The site on this thioredoxin family protein poses a mixed chemical problem. Methionines, isoleucines, alanines and a cysteine lie across helices and loops, interspersed with charged side chains and polar backbone groups. A binder has to cover nonpolar surface without leaving buried polar atoms unpaired.

Target sequence: MALLEKKEKKEKKKSKEDGGASEDAPVKVLGIGCANCQRMEANVREAMAELGLDCDVGHVREMQRIAAYGVMSMPALVIGGKVVSSGKVLTKEEAKEILSKEVPA

Starting minibinder, 84 residues: SRLRRFMRRLFVRYFQNRMNDYYEYYLEKRERGEASEEIIEEILRQMEKLMEYLERRFEKNYGPSPRLRRRFRRMFRRFRRRIQ

This is the structural model for those sequences.
């Protein structure tokens, strides 16, 4: 626990290139591509559409990159480089709540 | 030191949890008839990259640990046998 928290704090400033468009996406889903990860991404995309947010959603699948965020379980949601949820599949409504709070109007 | 030993245990637990995540993913694919050799190879590649990453992070913060390296290799070999 302490390692992952410590690492997450130290690594927040250092975003390395992770791949094409997904690296620059302000909203990212972390997960290895299982059914839960796919459902999470769909729910997040629906939430963004309902909020009128026209942002791309990235999907980080490489485990080393996921580990660098310091999450303990997947799927996880990252907004602006900050892990805002992990270890559960957010419903559309939960995702809307978080996006409303974390993304400037 | 006691801190170093404690941190080794946390790294081992983290690695085991990620292996469990990939084992569940493998089971999902197998249930659907989709556990191809390509999927298994990708799982193994991702676990190996994670193993190396964790070794580097431990070394950076707490110094080299041949014990951790040997433990990770043993865990990975066991995991590889389970999914092949």
């Amino acid at each position: 626990m302490a390692l992952l928290e410590k690492k997450e704090k130290k690594e927040k400033k250092k975003s390395k290139e992770d791949g094409g468009a997904s690296e620059d996406a302000p909203v990212k889903v972390l997960g290895i591509g299982c059914a839960n990860c796919q459902r999470m991404e769909a729910n997040v995309r629906e939430a963004m559409a309902e909020l009128g947010l026209d942002c791309d959603v990235g999907h980080v699948r490489e485990m080393q990159r996921i580990a660098a965020y310091g999450v303990m379980s997947m799927p996880a949601l990252v907004i602006g480089g900050k892990v805002v949820s992990s270890g559960k599949v957010l419903t559309k409504e939960e995702a809307k709540e978080i996006l409303s709070k974390e993304v400037p109007a | 030191s006691r801190l170093r030993r404690f941190m080794r245990r946390l790294f081992v637990r983290y690695f085991q949890n990620r292996m469990n995540d990939y084992y569940e993913y493998y089971l999902e694919k197998r249930e659907r008839g989709e556990a191809s050799e390509e999927i298994i190879e990708e799982i193994l590649r991702q676990m190996e990259k994670l193993m190396e990453y964790l070794e580097r992070r431990f070394e950076k913060n707490y110094g080299p640990s041949p014990r951790l390296r040997r433990r990770f290799r043993r865990m990975f070999r066991r995991f590889r046998r389970r999914i092949q």

All structures here are computed, and every effect on binding is a prediction drawn from them, with nothing measured.

At the start, binder helix 1 presents Y14, R18, D21, Y22 and Y25 to a target surface that includes I32, M63, M72 and M74. Binder helix 2 adds Q46, L50, Y53 and R57. Each round changes the running best, initially the starting design, and is compared with it. All changes are in the binder.

## Round 1: Y14→M

The Y14→M variant's predicted affinity sinks far below the running best. On helix 1, Y14 rests against target L4, A67 and M72 and hydrogen-bonds to the backbone of target V71. Methionine has neither ring nor hydroxyl, and the variant cannot be placed reliably on the target. In this background, the tyrosine may supply an anchor that nothing else replaces. Y14 stays.

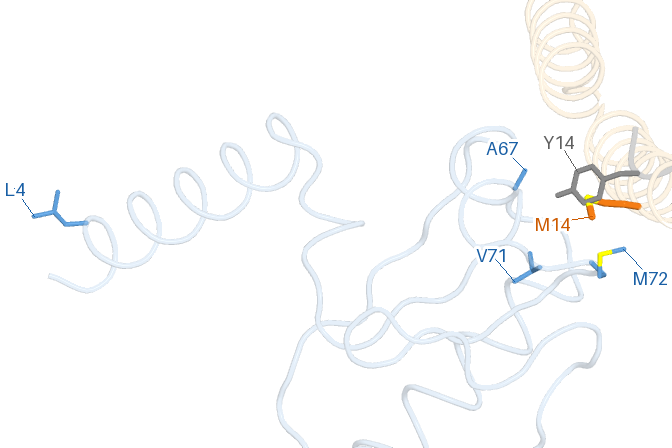
Y14→M with target L4, A67, V71 and M72, showing the old side chain in gray, the new one in orange and target residues in blue. Each close-up shows one of several predicted models, with close polar atoms joined by dashes; some don't hold up in repeat predictions, and the text doesn't count them.

## Round 2: Y53→F

Binding after Y53→F is predicted to be about the same. On helix 2, Y53 lies against target K7, Q64 and A67 and hydrogen-bonds to K7. Phenylalanine gives up K7, keeps the other two and adds target A68. The hydroxyl therefore seems dispensable while a ring covers this target helix. The change is not kept.

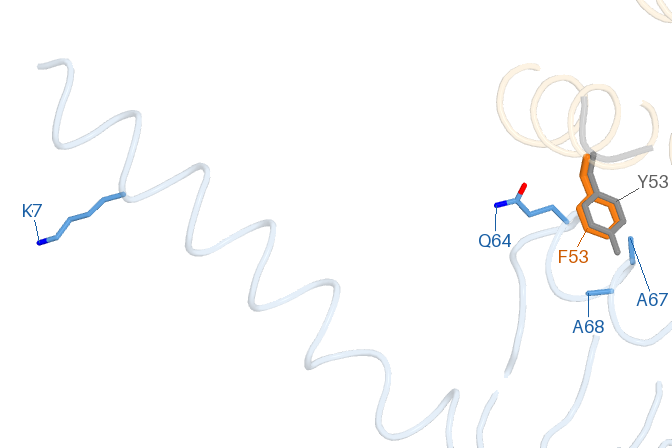
Y53→F with target K7, Q64, A67 and A68.

## Round 3: K49→E

The K49→E variant is expected to keep roughly the affinity of the running best. K49, on helix 2, only grazes target E62 and Q64, and glutamate grazes Q64 alone. The position is probably too peripheral for a charge reversal to matter. K49 stays.

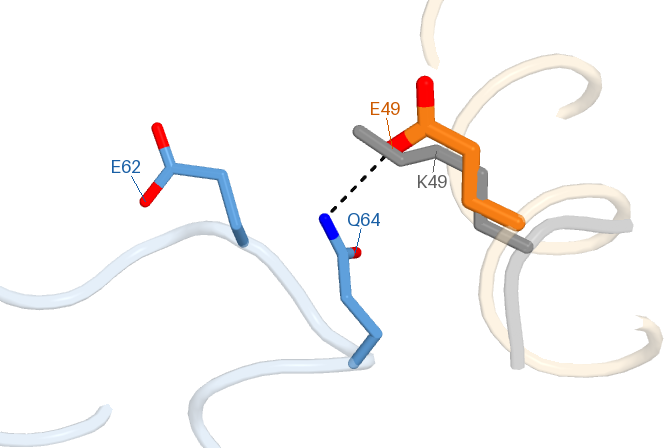
K49→E with target E62 and Q64.

## Round 4: I43→L

In this binder, I43→L reduces predicted binding. I43, on helix 2, has no persistent contact with the target, yet the leucine variant has no dependable binding mode. The contacts do not explain the loss, and the change is dropped.

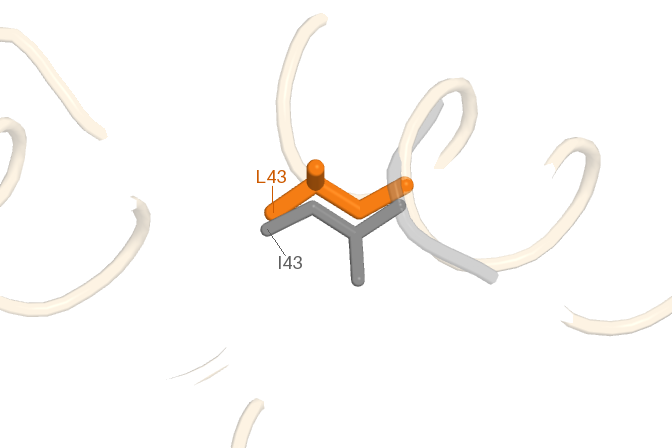
I43→L, with no target residue near enough to draw.

## Round 5: Y14→M and R57→K

The Y14→M, R57→K mutant is predicted to bind far less avidly than the running best. On helix 2, R57 forms a salt bridge with target E11 while lying against the like-charged target K7. Lysine preserves the charge, but the complex is too uncertain to show its contacts. Y14→M alone is already very costly and could account for the result. Neither change is kept.

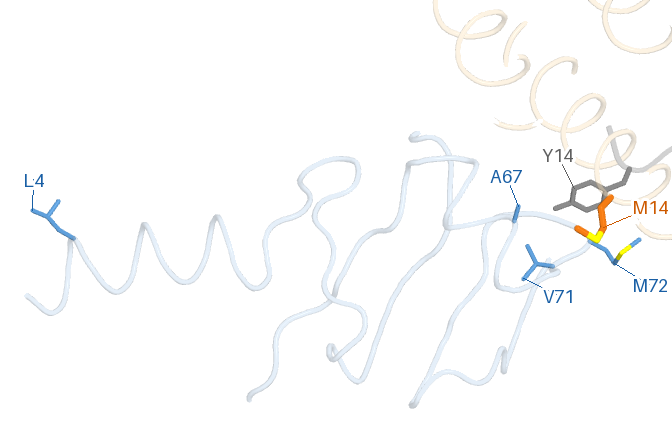
Y14→M with target L4, A67, V71 and M72.

## Round 6: R18→Y and K49→E

This variant's computed affinity, with R18→Y and K49→E together, sinks below the running best. On helix 1, R18 touches target M63 and hydrogen-bonds to the backbone of target M72. No clear placement emerges for the variant. Since K49→E is about neutral alone, the tyrosine is the likelier cause in this setting, though it is not tested separately. Both are dropped.

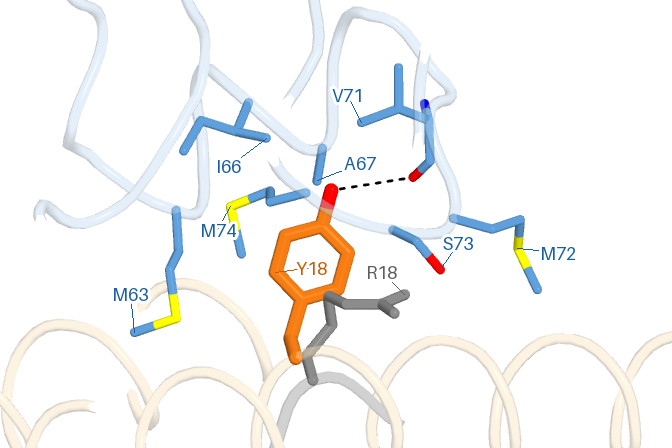
R18→Y with target M63, I66, A67, V71, M72, S73 and M74.

## Round 7: Y14→M and Y53→F

Modelled binding after Y14→M and Y53→F is far weaker. The pair removes the hydroxyls that bond to the target's V71 backbone and K7, and the binder's position becomes uncertain. Rounds 1 and 2 point to position 14 as the main cost, which phenylalanine at 53 does not repair. The starting design remains the running best.

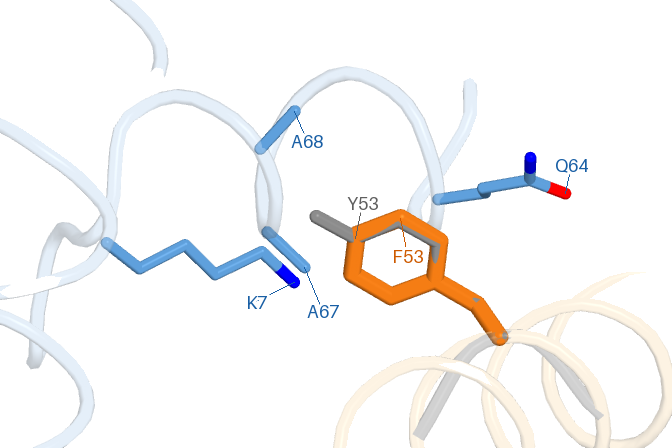
Y53→F with target K7, Q64, A67 and A68, the variant overlaid on the earlier design's pose.

## Round 8: D21→S

The D21→S variant is expected to lose a great deal of affinity. D21, on helix 1, sits against target M74, while the serine variant yields no trustworthy complex. The present arrangement may depend on that contact, although it hardly explains so large a loss. D21 stays.

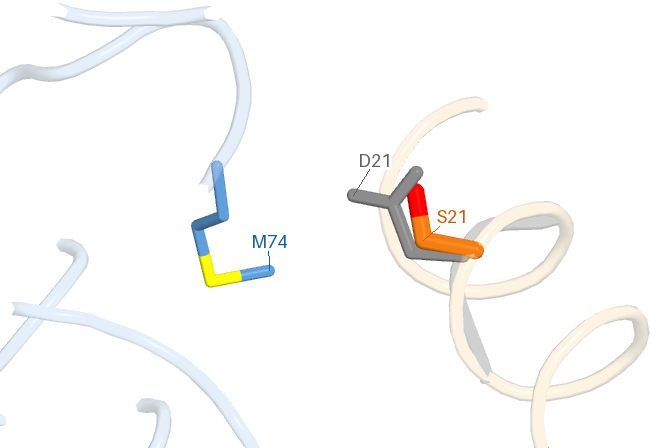
D21→S with target M74, the variant overlaid on the earlier design's pose.

## Round 9: Y14→M and R18→Y

In this binder, Y14→M with R18→Y boosts predicted binding, and the pair enters the running best. The binder shifts on the target. Where R18 reached target M63 and the M72 backbone, Y18 nestles among M63, I66, A67, V71, M72 and M74. It also takes over Y14's hydrogen bond to the target V71 backbone, while M14 lies against target G70 and M72.

Elsewhere, binder L10 and R13 now meet target M72, binder N17 hydrogen-bonds to its backbone, and binder M7 leaves target L3. Both changes have previously appeared only in poorer variants. A plausible reading is that the tyrosine anchor moves one helical turn: Y18 replaces what Y14 provided, and the flexible methionine allows it to settle.

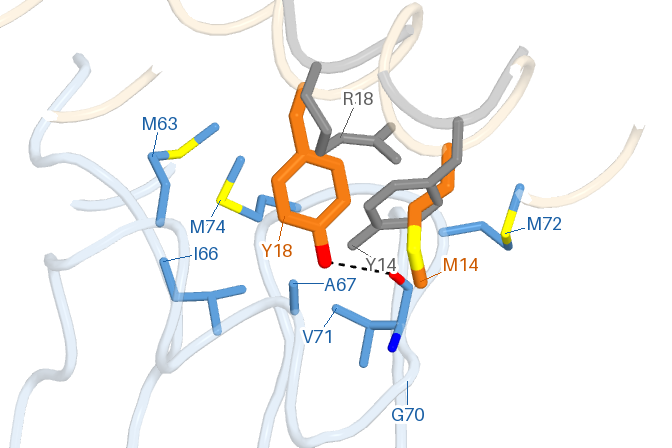
R18→Y and Y14→M with target M63, I66, A67, G70, V71, M72 and M74.

## Round 10: M14→G

The M14→G mutant is expected to bind far less avidly than the running best. Methionine's packing against target G70 and M72 dwindles to a faint touch on M72. A new hydrogen bond from binder D21 to the target M74 backbone does not compensate. Lost nonpolar coverage and glycine's tendency to loosen helices may both contribute. M14 stays.

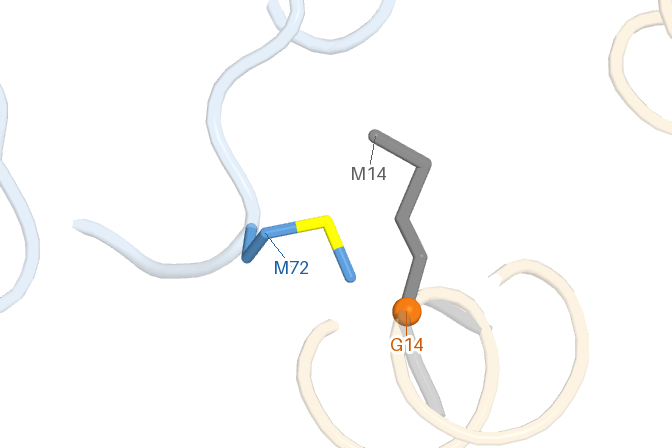
M14→G with target M72, the old binder overlaid on the new pose.

## Round 11: Y25→M

The Y25→M variant's predicted affinity falls below the running best. On helix 1, Y25 covers the target loop at I32, G33 and C34. Methionine reaches I32 and C34 but misses G33, and binder E28 loses its contact with target C34. A flat ring probably suits the shallow surface at a glycine better than a narrow chain does. Y25 stays.

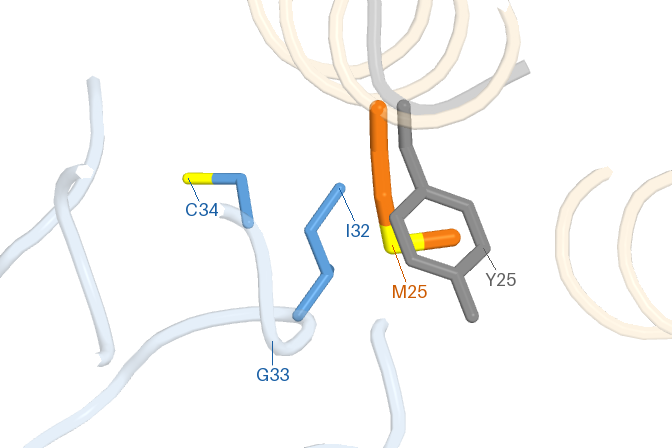
Y25→M with target I32, G33 and C34.

## Round 12: R56→N

Computed binding after R56→N is about the same. R56, on helix 2, just brushes target Q64, and the shorter asparagine makes no lasting contact. There is apparently little to lose here, and the running best is unchanged.

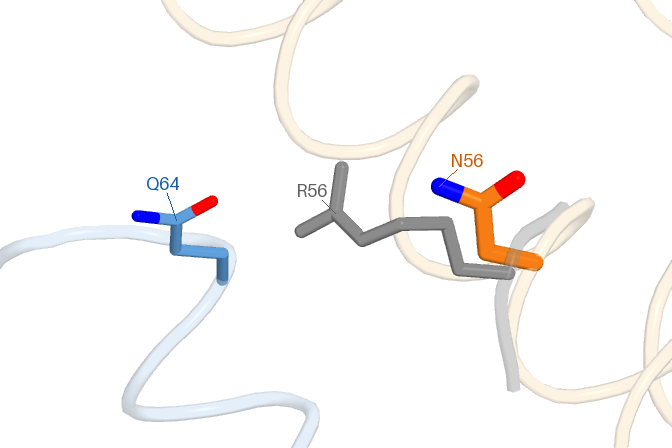
R56→N with target Q64.

## Round 13: Y18→F and L50→M

The Y18→F, L50→M variant is predicted to lose much of its affinity. Phenylalanine lacks the hydroxyl for bonding to the target V71 backbone, and methionine replaces a helix 2 leucine that rests on target M63. The variant finds no convincing placement. The missing hydrogen bond is a reasonable suspect, but neither change is isolated. Both are dropped.

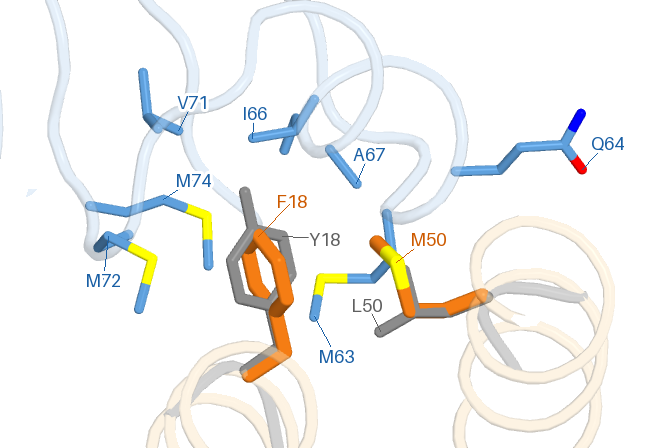
Y18→F and L50→M with target M63, Q64, I66, A67, V71, M72 and M74, the variant overlaid on the earlier design's pose.

## Round 14: R57→L

In this binder, R57→L leaves predicted binding essentially unaltered. In the running best, R57 hydrogen-bonds to the backbone of target A67, whereas leucine has no consistent target contact. That bond seems to add little, perhaps because water can replace it. R57 stays.

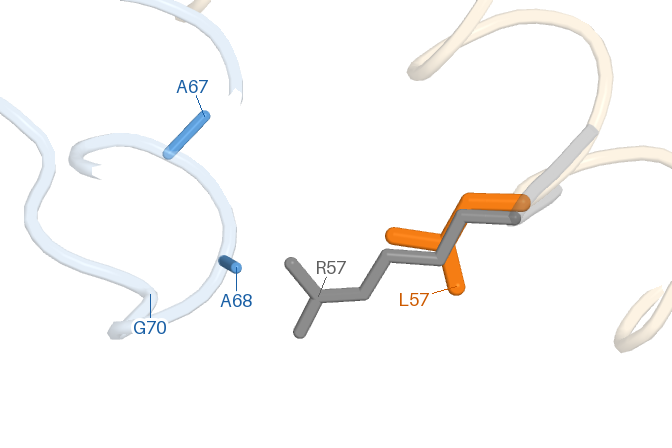
R57→L with target A67, A68 and G70.

## Round 15: R57→K

The R57→K mutant is expected to bind much as the running best does. Lysine trades the bond to the target A67 backbone for packing and a salt bridge with target E11. Arginine, leucine and lysine all fare alike, which suggests that neither interaction is decisive. The change is not kept.

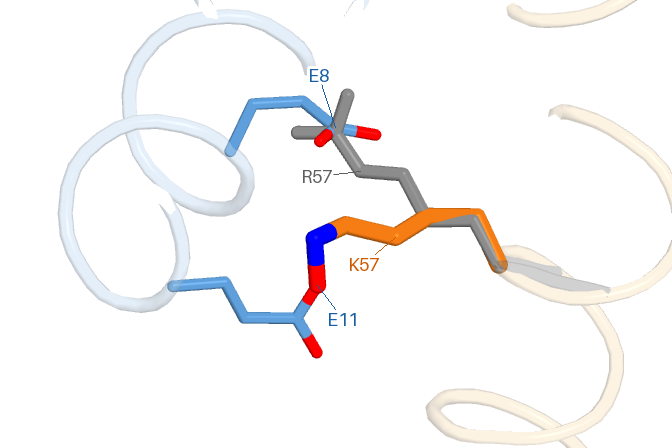
R57→K with target E8 and E11, the old binder overlaid on the new pose.

## Round 16: D21→S

The D21→S variant's predicted affinity rises above the running best, and the change is carried forward. Aspartate presses against target M74, whereas serine only skims target I32 and M74. Binder M14 gains contact with target A67.

The same change is very costly in round 8, before M14 and Y18 are in place. In the shifted arrangement, a small neutral residue may avoid holding a charge beside nonpolar surface, and with Y18 now touching target M74, the aspartate's contact may be expendable.

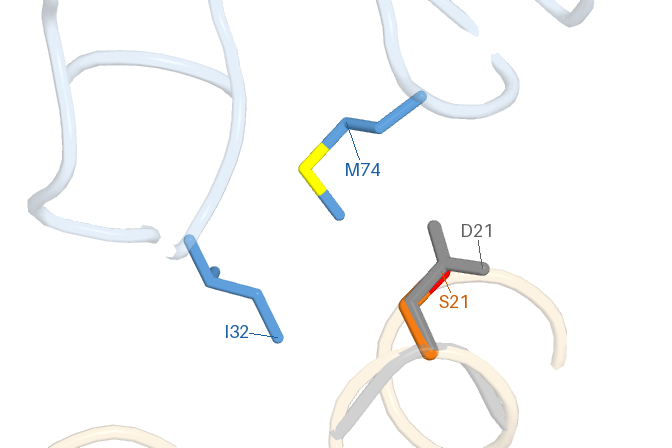
D21→S with target I32 and M74, the old binder overlaid on the new pose.

## Round 17: Q46→W and K49→D

Binding after Q46→W and K49→D is predicted to be far weaker. On helix 2, Q46 hydrogen-bonds to the target M63 backbone, while K49 scarcely reaches target Q64. The variant's binding mode is unresolved. Bulky tryptophan could break that bond and crowd the interface, and aspartate could weaken the helix, but their effects cannot be separated. Neither is kept.

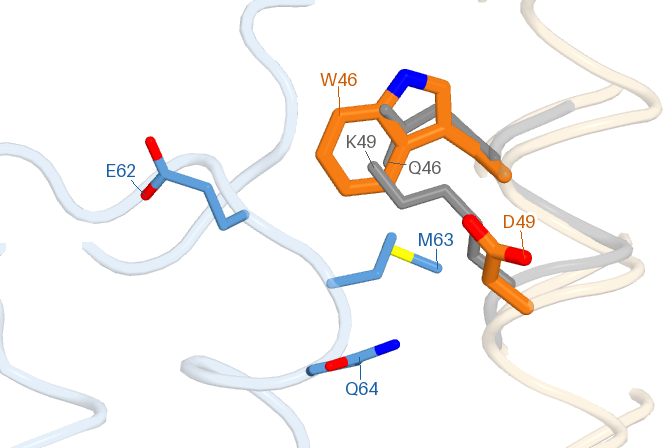
Q46→W and K49→D with target E62, M63 and Q64.

## Round 18: Y22→A

The Y22→A variant is expected to gain a great deal of affinity, and it becomes the running best. On helix 1, Y22 touches target I32 and M63, while alanine keeps only M63. The contacts alone do not explain the gain. Possibly the ring crowds this part of the interface, and a small, helix-favoring residue lets its neighbors seat better.

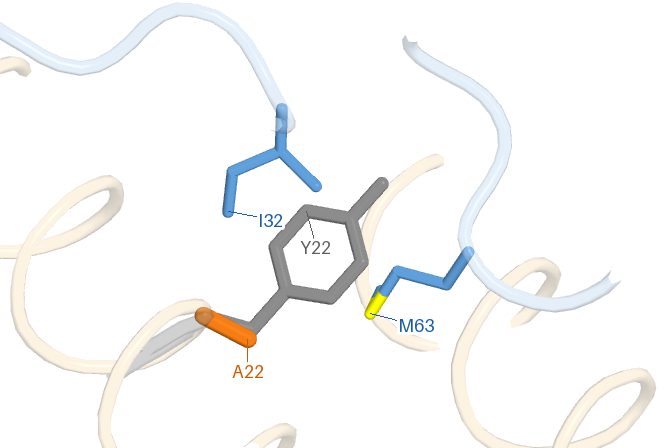
Y22→A with target I32 and M63.

## The overall best design

The best design carries Y14→M, R18→Y, D21→S and Y22→A. Its predicted binding is far better than that of the starting design, and its interface is modelled with confidence.

Final sequence: SRLRRFMRRLFVRMFQNYMNSAYEYYLEKRERGEASEEIIEEILRQMEKLMEYLERRFEKNYGPSPRLRRRFRRMFRRFRRRIQ

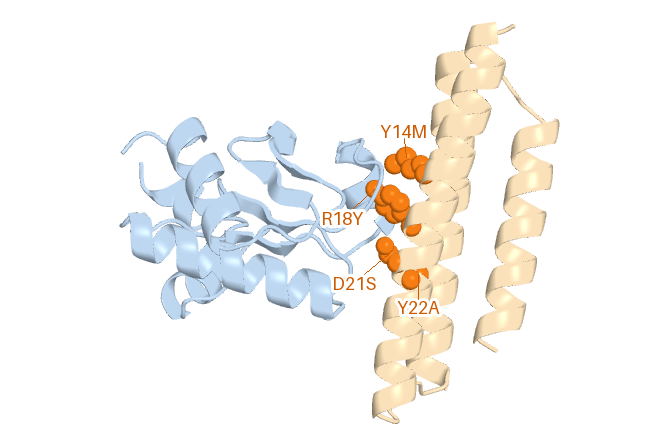
The whole final complex, with the target in pale blue, the binder in pale orange and side chains that differ from the start as orange spheres.

## What this target wants

The predictions favor a tyrosine at binder position 18, surrounded by the target's nonpolar patch from M63 to M74 and hydrogen-bonded to the backbone of target A67 and V71. It is favored together with methionine at binder position 14, which covers target A67 and M72. Binder L10, R13 and N17 also gather around target M72. Further along helix 1, the predictions favor small residues, serine at 21 and alanine at 22, followed by a tyrosine at 25 lying over target I32, G33 and C34. Binder E28 extends this edge to target C34 and A35.

On helix 2, the modelled interface has Q46 bonding to the target M63 backbone, with nonpolar M47 and L50 against the same residue, though none is tested alone. A ring at binder position 53 covers target Q64, A67 and A68, and its hydroxyl appears optional in the starting design. Binder positions 49, 56 and 57 tolerate the single changes tried.

The predictions disfavor glycine at binder position 14, methionine at 25 and, in the starting design, leucine at 43. They also disfavor Y18→F with L50→M, and Q46→W with K49→D. Context matters throughout: methionine at 14 is disfavored without tyrosine at 18, and serine at 21 is favored only once that pair is in place.